# Nanobody substitutions against a cupin superfamily protein

The target is a cupin superfamily enzyme from Gammaproteobacteria, possibly one domain of a larger protein.

Target sequence: MPEIKIVKNPTEDFLKQIGVASWETWDCPVTEFRLDFDETEKAYILEGEIVVTPDGAASVTIVPGDYVEFPAGLKSMWRVTKQLKKHYSYD

The binder is a 125-residue nanobody, numbered sequentially rather than by an antibody scheme.

Starting design: QVQLQESGGGTVQPGGSLKLSCSAAPEFFSMFLAMGWFRQAPGQEREFVAGIRLSSGSTYYADSVKGRFTISRDNAMNAVYLQMNSVKAEDTAVYYCAARVSGRIIGVAELYNYWGQGTQVTVSS

Modelled complex:
């Protein structure tokens, strides 16, 4: 089962090492939608809040300062509860 | 909620041109990483026509339309376009606009999150 990886408030050195500052940004209004991942997404949350519910699993709430990996194969429902801004990258 | 609005379909002569448009409200356009056009003729499976990665502007085309169709974007109008030139009878189909909010693969319909209702393009003499 693919699991969401969350690192709360990672160090500046970690963020610099993986190059978060150079990643693209993504903006999303308050809304909800199904999101299935065909490839792993790495993300760093800048603003807002999401509740992500993996199929058959408990929901997780993701907030600013979270580094997250959404693994390939994850099938989920996204509920953006506060307008979201994130950095994201695919390997 | 999120709605893709297609326009520009109609009847065109073989060898002619037609421009399709697909737009969304500005707040939803920002969540799209990729947009594309797919088409379906009667009795056929839906097929990829053209796609664009919105961050880079990179474009992708099915072999059957390369050199004849051009996909482009207009961020000010929150829209993408499909310019269809040198159309052929086999281009007759319902054309669907689609948008993807994650990932990088462009040509696989099952990966797209949002779809328009389709617009008919008919190539006839």

The target site combines aromatic and aliphatic strand residues (Trp26, Phe33, Leu35, Tyr88) with loops bearing Pro29, Tyr90 and the acidic Asp38, Glu39 and Asp91. The nanobody meets it mainly through CDR1 and CDR3. All structures and binding changes here are computed, not measured in the lab. Each round alters the current lead, initially the starting design.

## Round 1: M31Y

M31Y gives a far worse predicted binder. In CDR1, Met31 packs against the target's Trp26, Cys28 and Phe33 and hydrogen-bonds to Trp26 through its backbone. Tyrosine yields no reliable pose, perhaps because its rigid ring cannot follow a surface that flexible methionine fits.

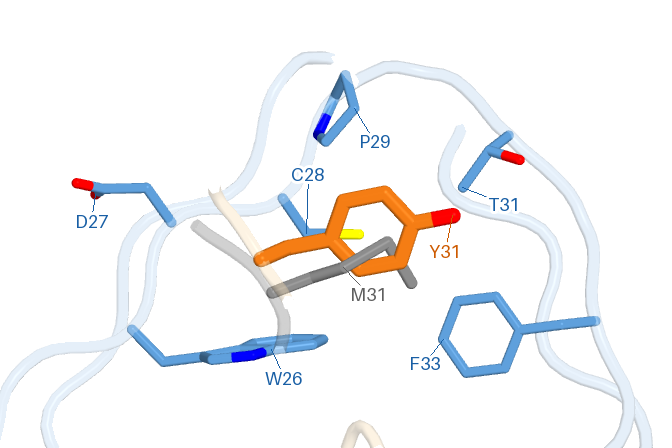
M31Y near target Trp26, Cys28 and Phe33, with the old side chain gray, the new one orange and target residues blue. The close-ups each come from a single predicted structure, whose polar contacts are dashed; the text counts only contacts that most of the models share.

## Round 2: F28L

Introduced into the current lead, F28L loosens predicted binding. The binder's Phe28 rests on target Pro29, whereas leucine makes no consistent contact. Aromatic rings stack well on proline, and leucine probably lacks the reach and flat face.

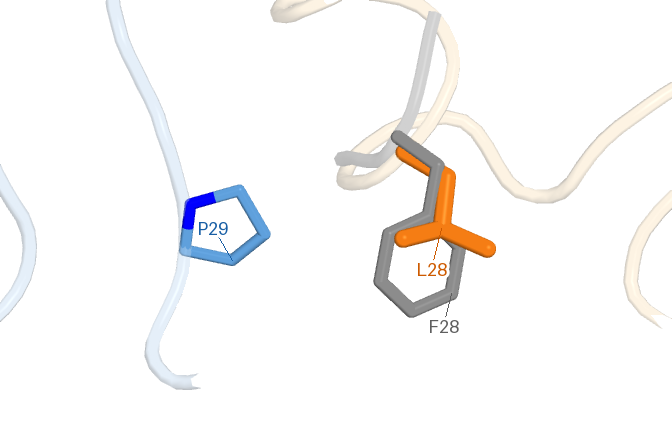
F28L beside target Pro29.

## Round 3: S30I

The short version for S30I: likely better binding. The binder's Ser30 only grazes target Trp26 and Asp27. Isoleucine packs against Asp27, and neighboring Met31 gains contact with target Thr31. The larger side chain plausibly fills space that serine leaves open. S30I joins the lead.

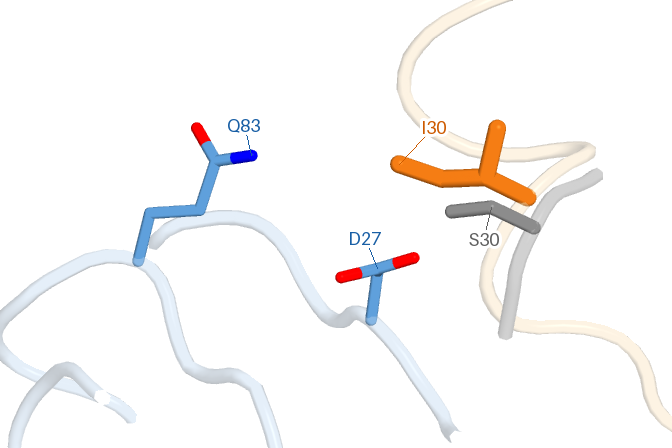
S30I with target Asp27 and Gln83.

## Round 4: V101Y

Against the current lead, V101Y is predicted to leave a much poorer binder. Val101 in CDR3 packs against target Phe33, and with tyrosine the complex has no dependable pose. The ring may be too large for this hydrophobic spot.

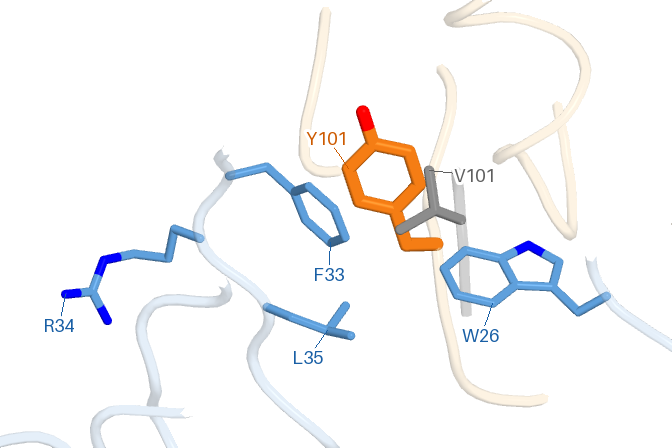
V101Y among target Trp26, Phe33 and Leu35.

## Round 5: G103R

The modelled effect of G103R on binding is strongly detrimental. The backbone of the binder's Gly103 hydrogen-bonds to target Tyr90. Arginine gives no credible placement despite the acidic residues nearby, suggesting that room or backbone freedom matters more here than charge.

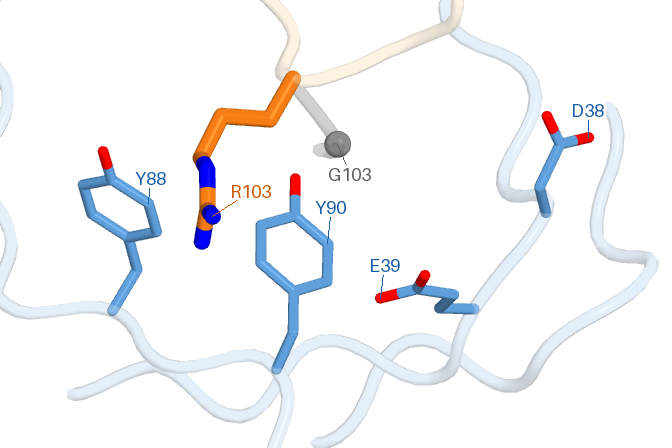
G103R near target Asp38, Glu39, Tyr88 and Tyr90.

## Round 6: V101N

For predicted binding, V101N is highly detrimental. The binder's Val101 contact with target Phe33 gives way to an uncertain pose. Asparagine is close to valine in size, so the likely problem is a polar amide in hydrophobic surroundings.

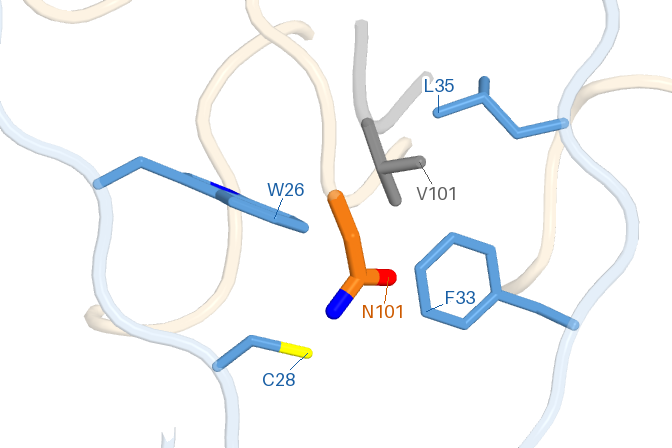
V101N among target Trp26, Cys28, Phe33 and Leu35.

## Round 7: G103M

G103M makes a far worse binder in the prediction. Where glycine hydrogen-bonds to target Tyr90, methionine leaves the nanobody without a settled pose. Even an uncharged, flexible side chain seems hard to accommodate.

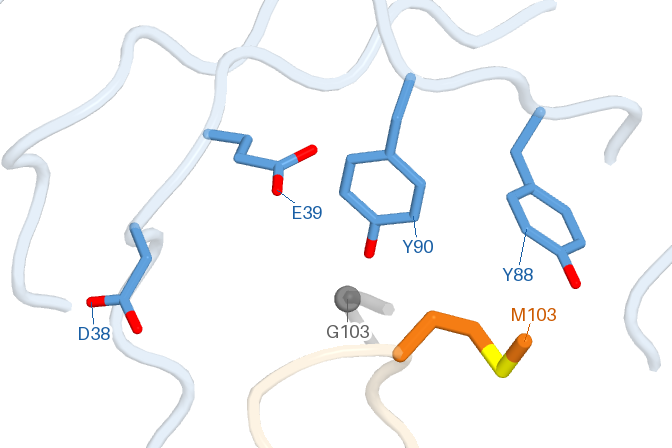
G103M near target Asp38, Glu39, Tyr88 and Tyr90.

## Round 8: R104N

Built into the current lead, R104N sharply loosens computed binding. The binder's Arg104 forms salt bridges with target Glu39 and Asp91, packs against Glu39 and Tyr90, and makes a backbone hydrogen bond to Glu39. Asparagine gives no reliable pose, probably because it lacks both the charge and the length.

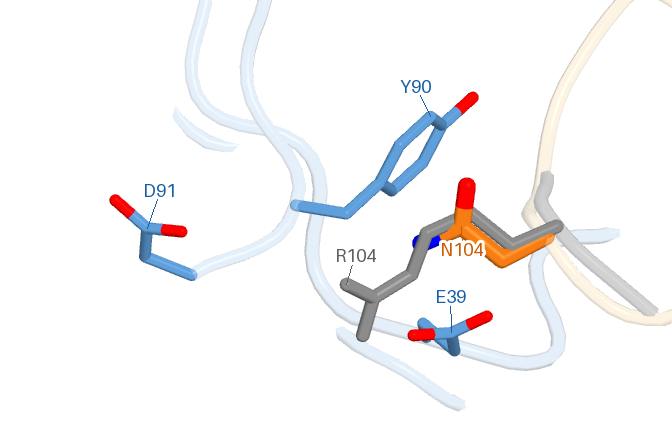
R104N with target Glu39, Tyr90 and Asp91.

## Round 9: Y114D

Y114D likely means worse binding. The binder's Tyr114 only brushes target Glu32 and Phe33, and aspartate holds no lasting contact. Elsewhere, Val101 gains target Leu35 while Met31 loses target Thr31. These shifts explain little, though tyrosine may support CDR3, or the acidic target may repel aspartate.

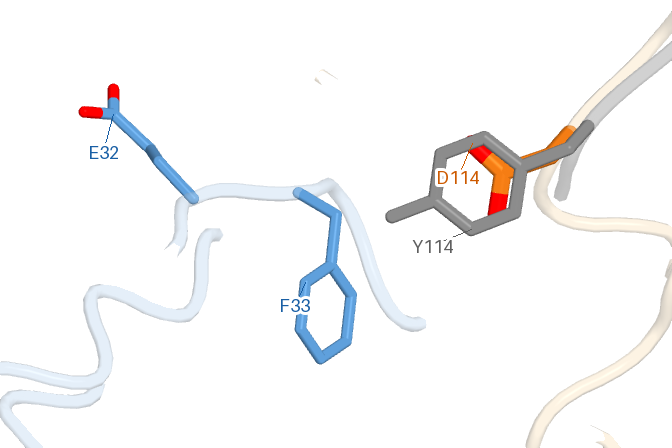
Y114D near target Glu32 and Phe33.

## Round 10: I30L

Compared with the current lead, I30L is predicted to leave a poorer binder. Ile30 packs against target Asp27, which leucine hardly reaches. Since the two are isomers, shape probably matters: isoleucine branches closer to the backbone.

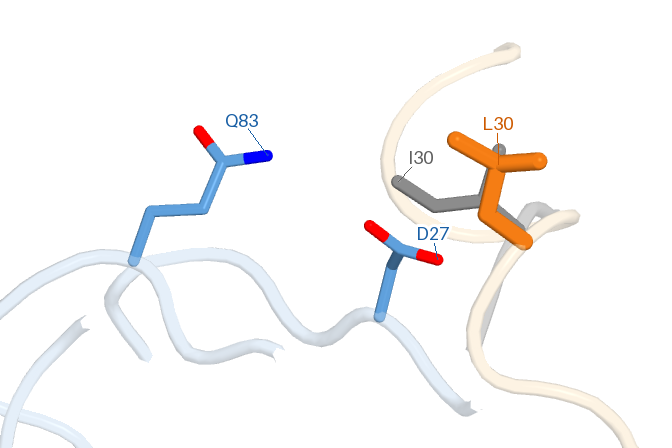
I30L with target Asp27 and Gln83.

## Round 11: S102N

The computed effect of S102N on binding is favorable. Like the serine it replaces in CDR3, asparagine packs against target Leu35, but it also hydrogen-bonds to the backbone of Asp36. That bond plausibly outweighs the loss of Met31's contact with target Thr31. The lead now carries S30I/S102N.

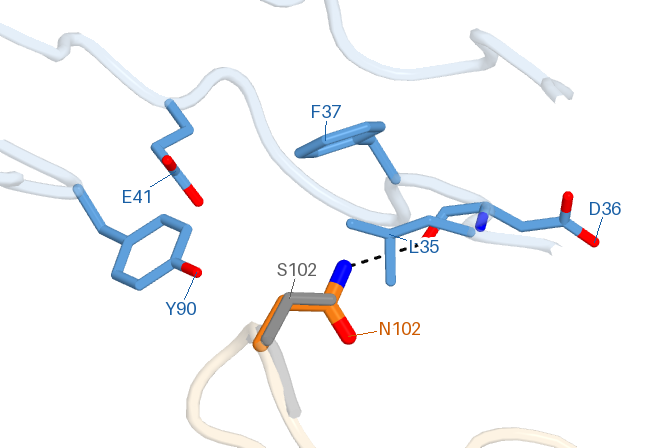
S102N with target Leu35, Asp36, Phe37, Glu41 and Tyr90.

## Round 12: N113Y

For modelled binding, N113Y is strongly detrimental. In the current lead, Asn113 only skims target Arg34 and Leu35. Tyrosine packs against both and against Asp36, to which it also hydrogen-bonds. The added contacts do not explain the decline, and they show that a larger interface need not rank higher.

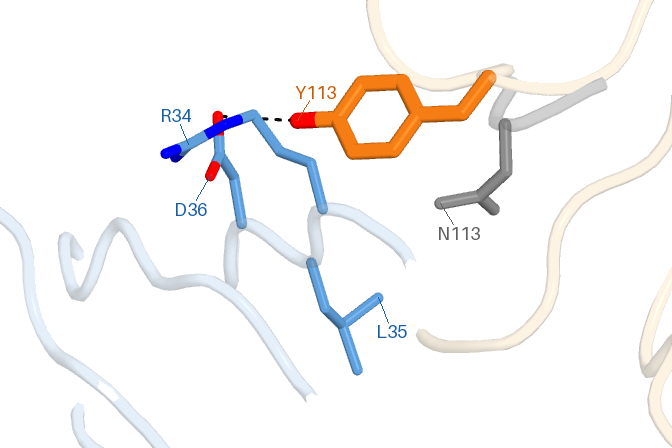
N113Y with target Arg34, Leu35 and Asp36.

## Round 13: G103W

G103W yields a far worse predicted binder. Tryptophan trades glycine's backbone bond to target Tyr90 for packing and a hydrogen bond with Tyr88. The binder's Val101 and Ile105 gain contacts with target Leu35 and Asp38, respectively. However, Arg100 loses its salt bridge to target Asp38, Met31 leaves target Phe33, and Val101 loses a backbone bond it makes to target Trp26 in the lead. The bulky ring appears to shift the whole interface.

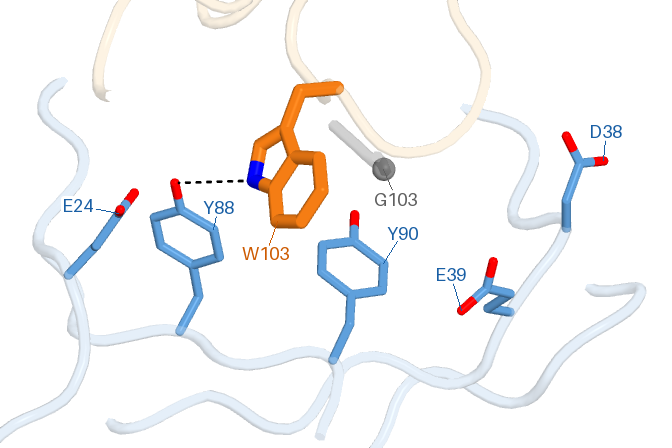
G103W near target Asp38, Glu39, Tyr88 and Tyr90.

## Round 14: N102Y

Placed in the current lead, N102Y weakens predicted binding. Tyrosine keeps target Leu35, adds packing on Phe37 and Tyr90, and hydrogen-bonds to Asp38 and to the backbones of Asp38 and Glu39. Asparagine's bond to the Asp36 backbone disappears. So do three binder contacts: Met31 with target Phe33, Val101's backbone with Trp26, and Arg104's packing on Glu39. The local gains seem to come at the neighbors' expense.

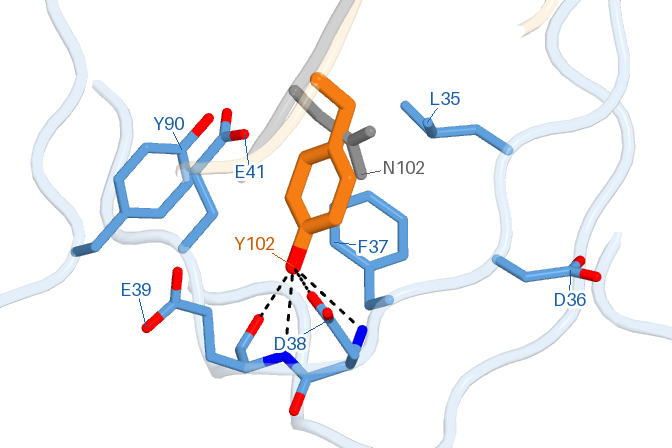
N102Y with target Leu35 through Glu39, Glu41 and Tyr90.

## Round 15: G103F

The short version for G103F: likely much worse binding. Glycine's bond to target Tyr90 gives way to no trustworthy pose. With arginine, methionine and tryptophan faring similarly, the position appears intolerant of bulk, whatever its chemistry.

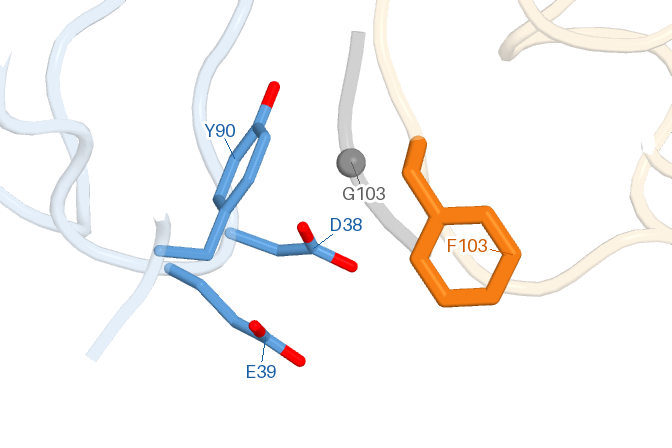
G103F near target Asp38, Glu39 and Tyr90.

## Round 16: R104H

Against the current lead, R104H is expected to leave a poorer binder. Histidine retains the backbone bond to target Glu39 and the packing on Glu39 and Tyr90, but one further hydrogen bond to Glu39 replaces both salt bridges. Being mostly neutral, it probably offers these carboxylates less than arginine does, though it suffers less than asparagine.

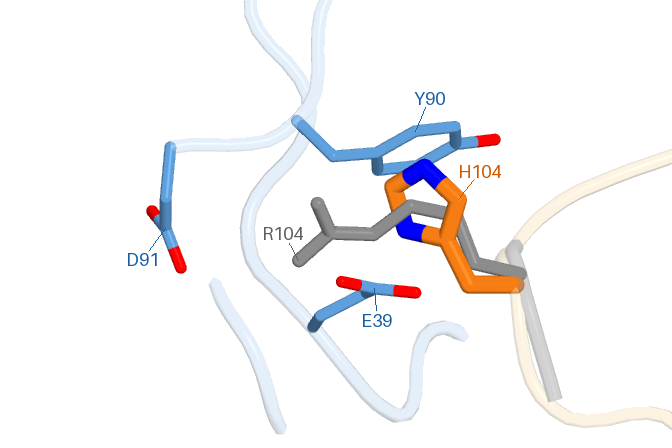
R104H with target Glu39, Tyr90 and Asp91.

## Round 17: V101I

The predicted effect of V101I on binding is favorable. In the current lead, valine's only clear contact is its backbone bond to target Trp26. Isoleucine instead packs against Trp26, Phe33 and Leu35, while the binder's Met31 gives up its packing on Trp26. One extra carbon seems to fill the space without tyrosine's bulk or asparagine's polarity. The lead becomes S30I/V101I/S102N.

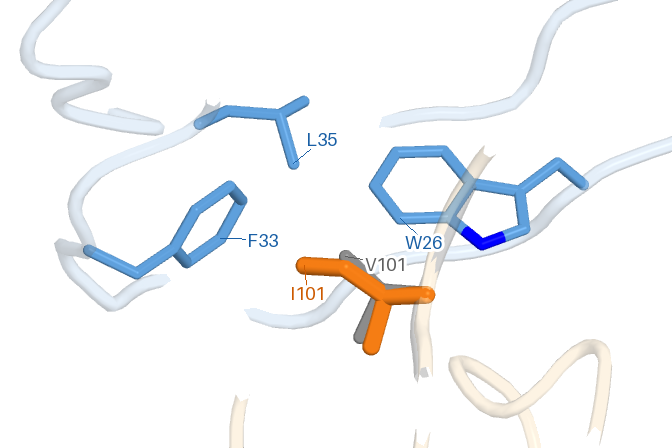
V101I among target Trp26, Phe33 and Leu35.

## Round 18: L33V

For computed binding, L33V is roughly neutral. The binder's Leu33 packs against target Tyr88, whereas valine only grazes Tyr88 and Trp26. Met31 regains target Thr31, Ile101 swaps packing on Trp26 for a backbone bond, and Arg104 loses its backbone bond and packing with Glu39. These shifts may offset one another, and the lead keeps leucine.

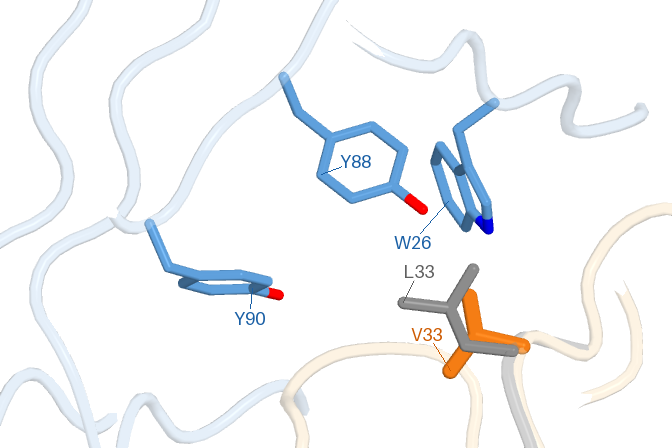
L33V with target Trp26, Tyr88 and Tyr90.

## Round 19: R104H

R104H, now alongside Ile101, again gives a worse predicted binder. Histidine hydrogen-bonds to and packs against target Glu39 but lacks arginine's salt bridges, and this time also misses Tyr90. The repeat supports a role for a long, positive side chain.

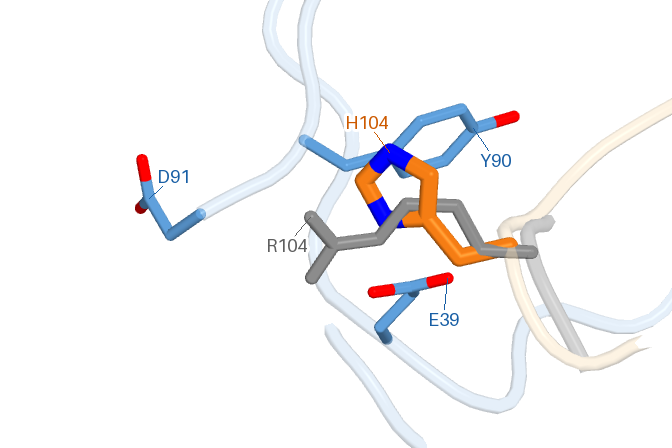
R104H beside target Glu39, Tyr90 and Asp91.

## S30I/V101I/S102N and what the target favors

The best design overall is S30I/V101I/S102N, which has a confidently modelled interface and is predicted to bind far better than the start.

Final design: QVQLQESGGGTVQPGGSLKLSCSAAPEFFIMFLAMGWFRQAPGQEREFVAGIRLSSGSTYYADSVKGRFTISRDNAMNAVYLQMNSVKAEDTAVYYCAARINGRIIGVAELYNYWGQGTQVTVSS

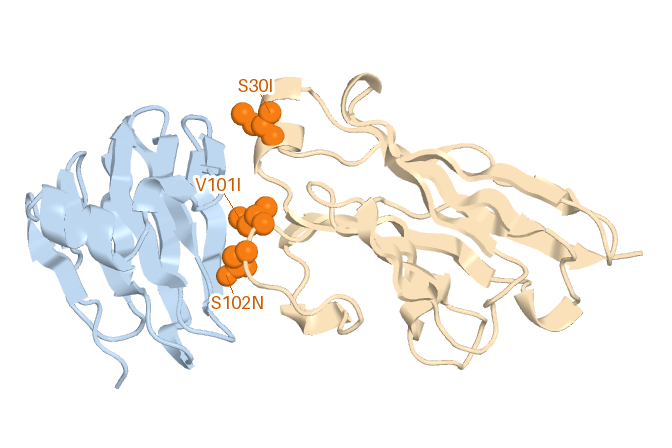
The final complex, with the target pale blue, the binder pale orange and side chains that differ from the start as orange spheres.

The predictions favor a close hydrophobic fit on the target's strands. Binder position 101 does best with isoleucine against Trp26, Phe33 and Leu35. In CDR1, they favor flexible Met31 beside target Cys28 and Phe33, aromatic Phe28 on Pro29, and branched Ile30 on Asp27. Binder position 33 accepts leucine or valine.

Toward the acidic loops, they favor the binder's Asn102 bonding to the Asp36 backbone, Gly103 bonding to Tyr90, and Arg104 bridging Glu39 and Asp91. Binder Arg100 and Leu111 both engage target Asp38, although neither is varied here.

In the binder, the predictions argue against tyrosine at 31, 101, 102 or 113, leucine at 28 or 30, asparagine at 101, aspartate at 114, any large side chain at 103, and giving up arginine at 104. Modest enlargements that fill a gap or add a hydrogen bond fare better than new rings, even rings that make more contacts.